Fitting an antibody to a divalent cation tolerance protein

This site on a divalent cation tolerance protein posed a problem of mixed chemistry. Aromatic rings and prolines lay among charged side chains and exposed backbone, spread over helices, strands and loops. An antibody Fv had to cover the nonpolar patches while finding partners for the polar groups it stripped of water.

Target sequence: MADDTPVLVYSTFPDTASARAAAGVLVRERLAACVNMIPGMKSVYVWKGNVEENTEIVFIAKTMQTRSDAVMATIRKYHPYDEPALIVLPTAGGAQSFCDWIEEQVAG

Starting Fv: VH: QVQLQQPGTDLVKPGASVKLSCKASGYTFTRYYMHWVKQRPGQGLEWIGNIAAGNDKINQNEKFKNKATLTVDKSSSTAYMHLSSLTSEDSAVYYCAILNGPFTYWGQGTTLTVSS VL: DIVMTQSQKFMSTSVGDRVSVTCKASQNINDYVAWYQQKPGQSPKALIYSASTRHSGVPDRFTGSGSGTDFTLTISDVQSEDLTEYFCEQYYDLHSTFGGGTKLEIK

Residues are numbered sequentially along each chain. All structures and binding outcomes here came from a model, and none was measured. Each design was built from and compared with the reference, the best design up to that point.

The first design changed heavy-chain glycine 54 to asparagine, where CDR-H2 grazed target Pro80 and Asp82. The change was predicted to impair binding severely and was dropped. The model could not place the antibody reliably, so the cause remained unclear.

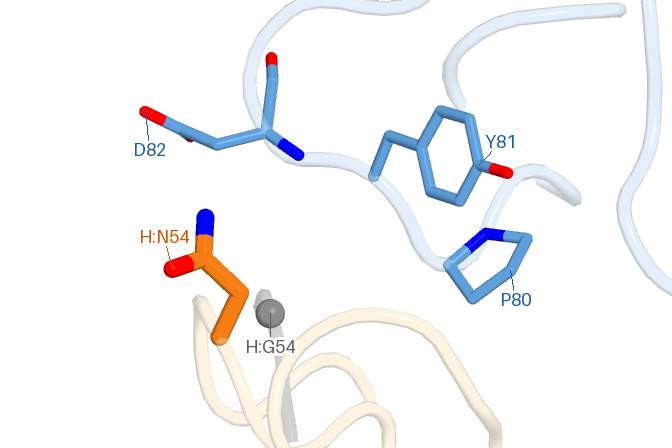
Heavy-chain glycine 54 to asparagine near target Pro80, Tyr81 and Asp82, with the old side chain gray, the new one orange and target residues blue in close-ups. Here and below, any dashes link polar atoms that lie close in one sampled model; the discussion ignores those that don't recur across predictions.

The second design changed heavy-chain arginine 31 to methionine. This CDR-H1 arginine formed a salt bridge with target Glu56 and both hydrogen-bonded to and lay against Tyr45 and Tyr81. The modelled interaction got weaker, and arginine stayed. No dependable pose emerged, but methionine presumably kept the reach without the charge or hydrogen-bond donors this spot favored.

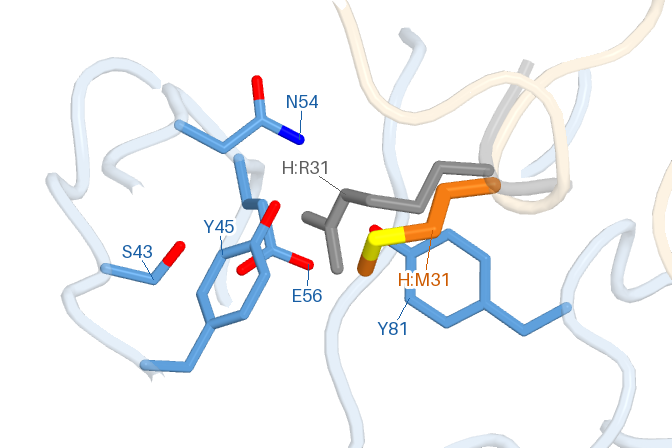
Heavy-chain arginine 31 to methionine among target Tyr45, Glu56 and Tyr81.

The third design combined heavy-chain glycine 54 to aspartate with light-chain tyrosine 32 to asparagine. The glycine skimmed target Pro80 and Asp82, and the CDR-L1 tyrosine rested on Thr16. The pair was computed to be strongly unfavorable and was discarded. The pose was uncertain, and neither change could be blamed alone.

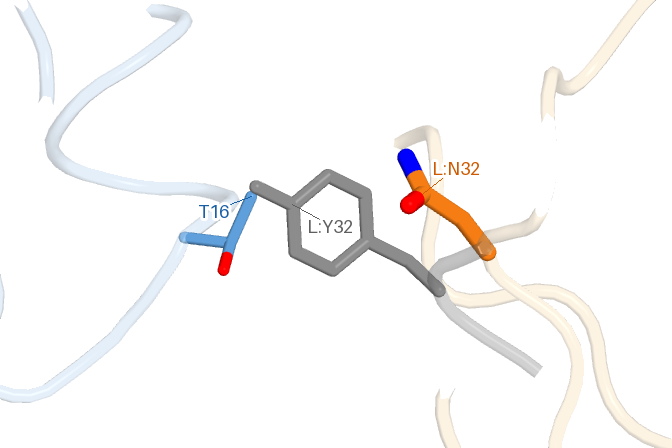
Light-chain tyrosine 32 to asparagine near target Thr16, laid onto the earlier design's pose.

The fourth design paired heavy-chain threonine 28 to isoleucine with light-chain leucine 94 to glutamate. The CDR-H1 threonine hydrogen-bonded to target Tyr45 and Glu52 and touched Trp47, while the CDR-L3 leucine met Ala17 and Ser18. Together they were predicted to improve binding, and this became the reference. Isoleucine lay against all three strand residues, glutamate touched Ala17 and Ala21, and heavy-chain Tyr33 gained a hydrogen bond to target Ser18. Nonpolar cover may have suited the aromatic patch, though the two contributions could not be separated.

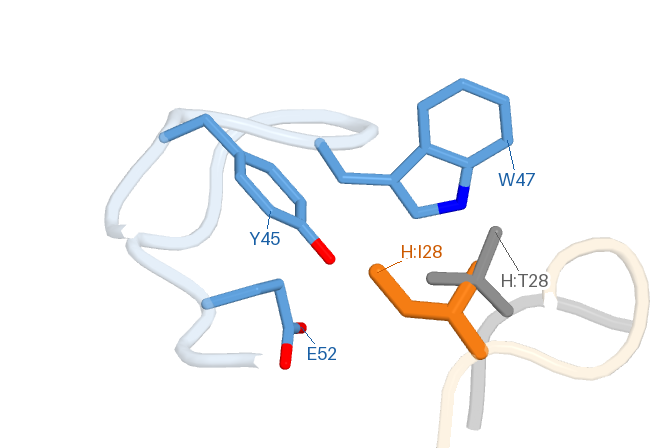
Heavy-chain threonine 28 to isoleucine beside target Tyr45, Trp47 and Glu52.

The fifth design changed light-chain tyrosine 92 to leucine. In CDR-L3, the tyrosine leaned on target Arg20 and hydrogen-bonded to it through both side chain and backbone. Predicted binding weakened, so the reference stood. Leucine still touched Arg20 but made neither bond, and light-chain Tyr32 lost its contact with that arginine. Losing the backbone bond may have been particularly costly.

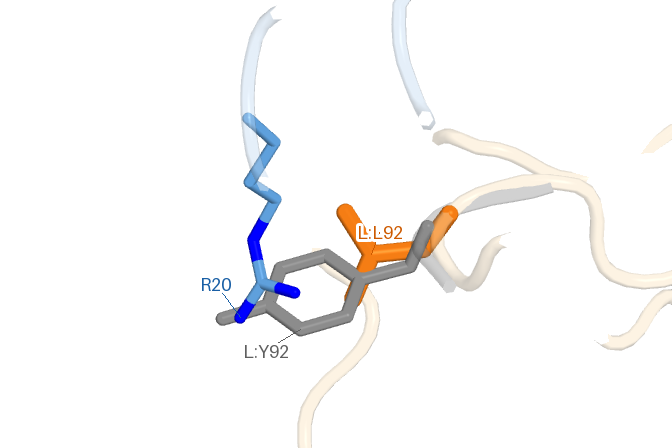
Light-chain tyrosine 92 to leucine beside target Arg20.

The sixth design changed light-chain glutamate 94 to tyrosine, opposite target Ala17 and Ala21. This was computed to be highly unfavorable, and glutamate was retained. The tyrosine touched Ser18 and Ala21 instead. That small shift hardly explained the loss, although a rigid ring may have fitted poorly against the helix.

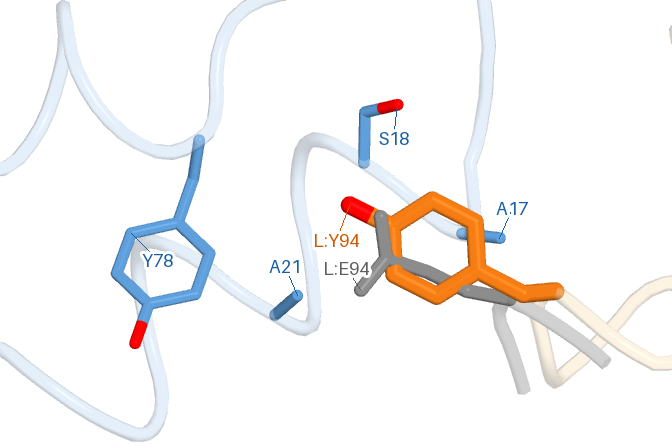
Light-chain glutamate 94 to tyrosine near target Ala17, Ser18 and Ala21.

The seventh design changed heavy-chain asparagine 55 to isoleucine. This CDR-H2 residue hydrogen-bonded to the backbone of target His79, Pro80 and Tyr81 and nestled against the latter two. The modelled interaction got much weaker, and the change was rejected. No trustworthy pose resulted; a hydrocarbon side chain probably left the loop's backbone without partners.

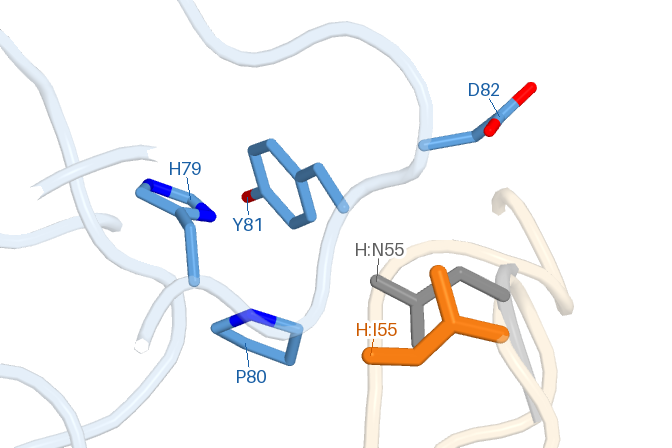
Heavy-chain asparagine 55 to isoleucine beside target His79, Pro80, Tyr81 and Asp82.

The eighth design made two light-chain changes, tyrosine 32 to isoleucine and tyrosine 92 to phenylalanine. The former tyrosine touched target Thr16 and Arg20, and the latter held Arg20 by packing and hydrogen bonds. The combination was predicted to weaken binding and was set aside. Isoleucine reached only Thr16, while phenylalanine kept the packing and backbone bond but lacked the hydroxyl. A looser hold on Arg20 was a plausible joint cause.

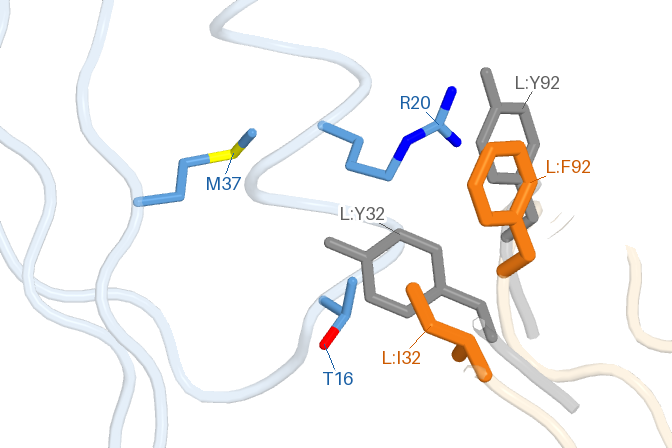
Light-chain tyrosine 92 to phenylalanine and tyrosine 32 to isoleucine near target Thr16 and Arg20.

The ninth design changed heavy-chain tyrosine 33 to tryptophan. The CDR-H1 tyrosine lay against target Asp15 and Pro80 and hydrogen-bonded to Ser18. The modelled interaction got stronger, making this the reference. Tryptophan kept both packing contacts and hydrogen-bonded to Asp15 instead. Its indole likely suited the spot by offering a broad face to proline and a donor to aspartate.

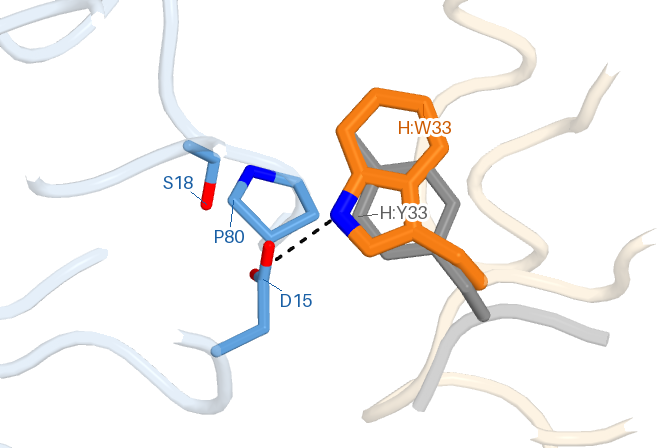
Heavy-chain tyrosine 33 to tryptophan among target Asp15, Ser18 and Pro80.

The tenth design made two heavy-chain changes, isoleucine 28 to valine and asparagine 100 to phenylalanine. The isoleucine covered target Tyr45, Trp47 and Glu52; the CDR-H3 asparagine touched Asp15 and hydrogen-bonded to the Pro14 backbone. The pair was predicted to impair binding, and neither was kept. Valine preserved all three contacts, whereas phenylalanine only brushed target Asn54, suggesting that the lost asparagine contacts mattered more.

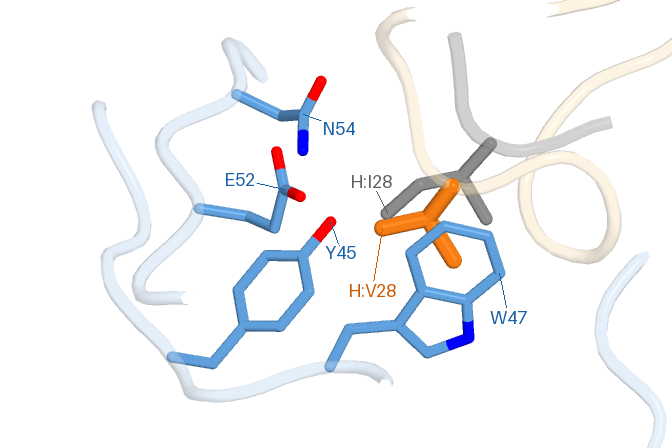
Heavy-chain isoleucine 28 to valine near target Tyr45, Trp47 and Glu52.

The eleventh design combined heavy-chain tyrosine 32 to histidine with heavy-chain glycine 54 to aspartate. The CDR-H1 tyrosine hydrogen-bonded to target Asn54, and the glycine lay at the edge of Pro80 and Asp82. The result was computed to be favorable and became the reference. Histidine scarcely reached target Asn54, but aspartate met Tyr81 and hydrogen-bonded to the Asp82 backbone. Heavy-chain Lys74, in the framework, gained a salt bridge to target Asp82, perhaps offsetting the repulsion between the aspartates. Neither change was isolated, and the contrast with the third design suggested that the value of this aspartate depended on its company.

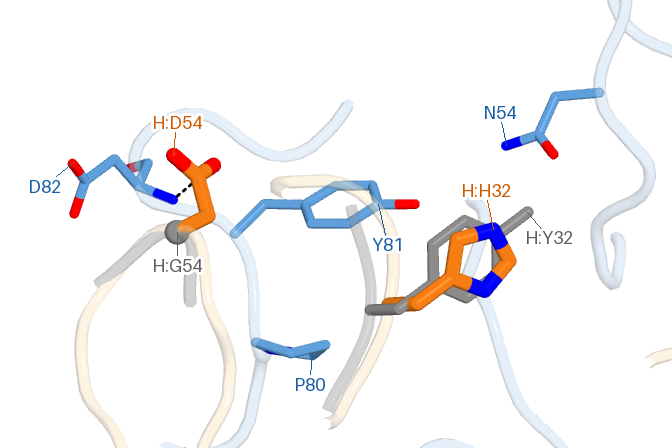
Heavy-chain glycine 54 to aspartate and tyrosine 32 to histidine near target Asn54, Pro80, Tyr81 and Asp82.

The twelfth design changed light-chain tyrosine 92 to glycine, at the residue that packed against and hydrogen-bonded to target Arg20. It was predicted to strengthen binding and took over as the reference. Glycine kept the backbone bond that leucine had lost, and light-chain Tyr32 regained a contact with Arg20 that had lapsed in the eleventh design. Removing the ring may have let that neighbor settle against the arginine.

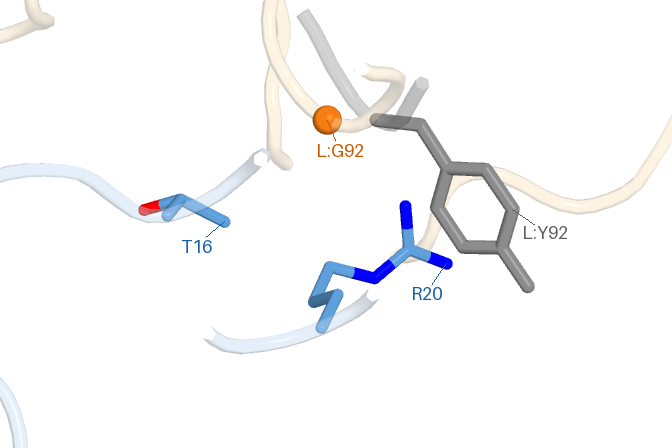
Light-chain tyrosine 92 to glycine near target Thr16 and Arg20.

The thirteenth design changed heavy-chain tryptophan 33 to lysine, at the contact with target Asp15 and Pro80. Predicted binding became far weaker, so tryptophan remained. Lysine found no lasting partner and the pose moved, breaking the bonds from heavy-chain Asn55 to the target Tyr81 backbone and from heavy-chain Lys74 to target Asp82. A positive charge apparently could not replace an aromatic face, even near an aspartate.

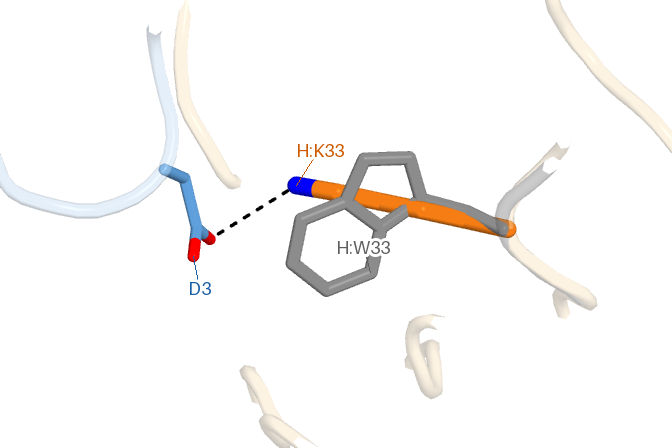
Heavy-chain tryptophan 33 to lysine with target Asp3, the old binder laid onto the new pose.

The fourteenth design changed light-chain tyrosine 32 to glutamate, where the ring rested on target Thr16 and Arg20. The modelled interaction was essentially unchanged, and the reference stood. Glutamate formed a salt bridge with Arg20, which seemingly just repaid the lost packing.

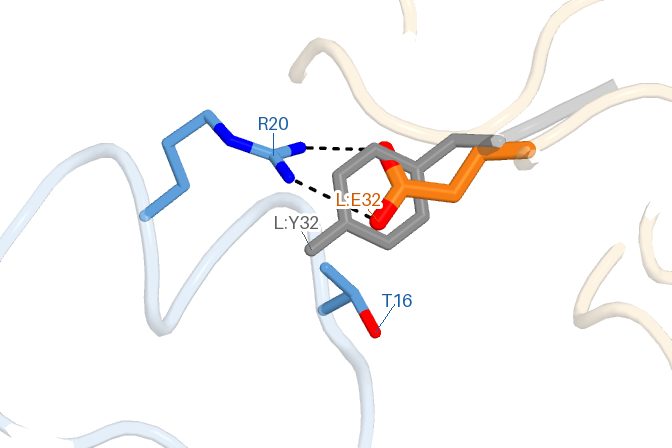
Light-chain tyrosine 32 to glutamate near target Thr16 and Arg20.

The fifteenth design changed only heavy-chain isoleucine 28 to valine, over target Tyr45, Trp47 and Glu52. Predicted binding held about level, and isoleucine stayed. Valine lost Tyr45 but kept the other contacts. This tolerance pointed again to heavy-chain Phe100 as the likely liability in the tenth design.

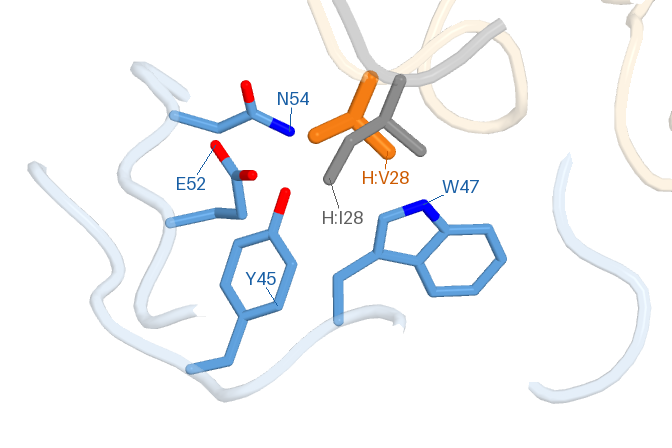
Heavy-chain isoleucine 28 to valine beside target Tyr45, Trp47 and Glu52.

The best design overall was the twelfth, with a confidently modelled interface and predicted binding far stronger than at the start. It had acquired heavy-chain Ile28, His32, Trp33 and Asp54, and light-chain Gly92 and Glu94.

Final Fv: VH: QVQLQQPGTDLVKPGASVKLSCKASGYIFTRHWMHWVKQRPGQGLEWIGNIAADNDKINQNEKFKNKATLTVDKSSSTAYMHLSSLTSEDSAVYYCAILNGPFTYWGQGTTLTVSS VL: DIVMTQSQKFMSTSVGDRVSVTCKASQNINDYVAWYQQKPGQSPKALIYSASTRHSGVPDRFTGSGSGTDFTLTISDVQSEDLTEYFCEQYGDEHSTFGGGTKLEIK

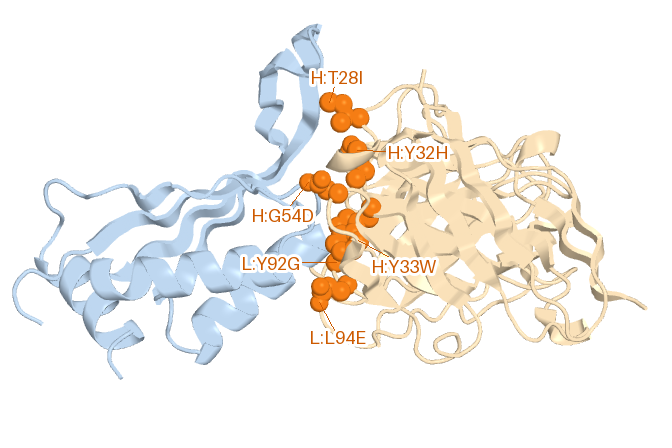
The final complex, with the target pale blue, the antibody pale orange and side chains differing from the start as orange spheres.

The predictions favored a heavy chain that gripped the target's Pro80 loop with both packing and hydrogen bonds. Heavy-chain Arg31 supplied charge and donors for target Glu56 and Tyr81, and heavy-chain Trp33 a broad ring against target Asp15 and Pro80. Small amides at heavy-chain 55, and probably 100, suited exposed target backbone. Either isoleucine or valine served at heavy-chain 28 over target Trp47, while heavy-chain Asp54 was supported only alongside heavy-chain His32.

On the light chain, the predictions favored glycine at 92 with its backbone bonded to target Arg20, tyrosine or glutamate at 32 to engage that arginine, and glutamate rather than a large ring at 94. They argued against nonpolar replacements for the heavy chain's polar anchors at 31, 55 and probably 100, and against giving up its aromatic residue at 33 for a charge.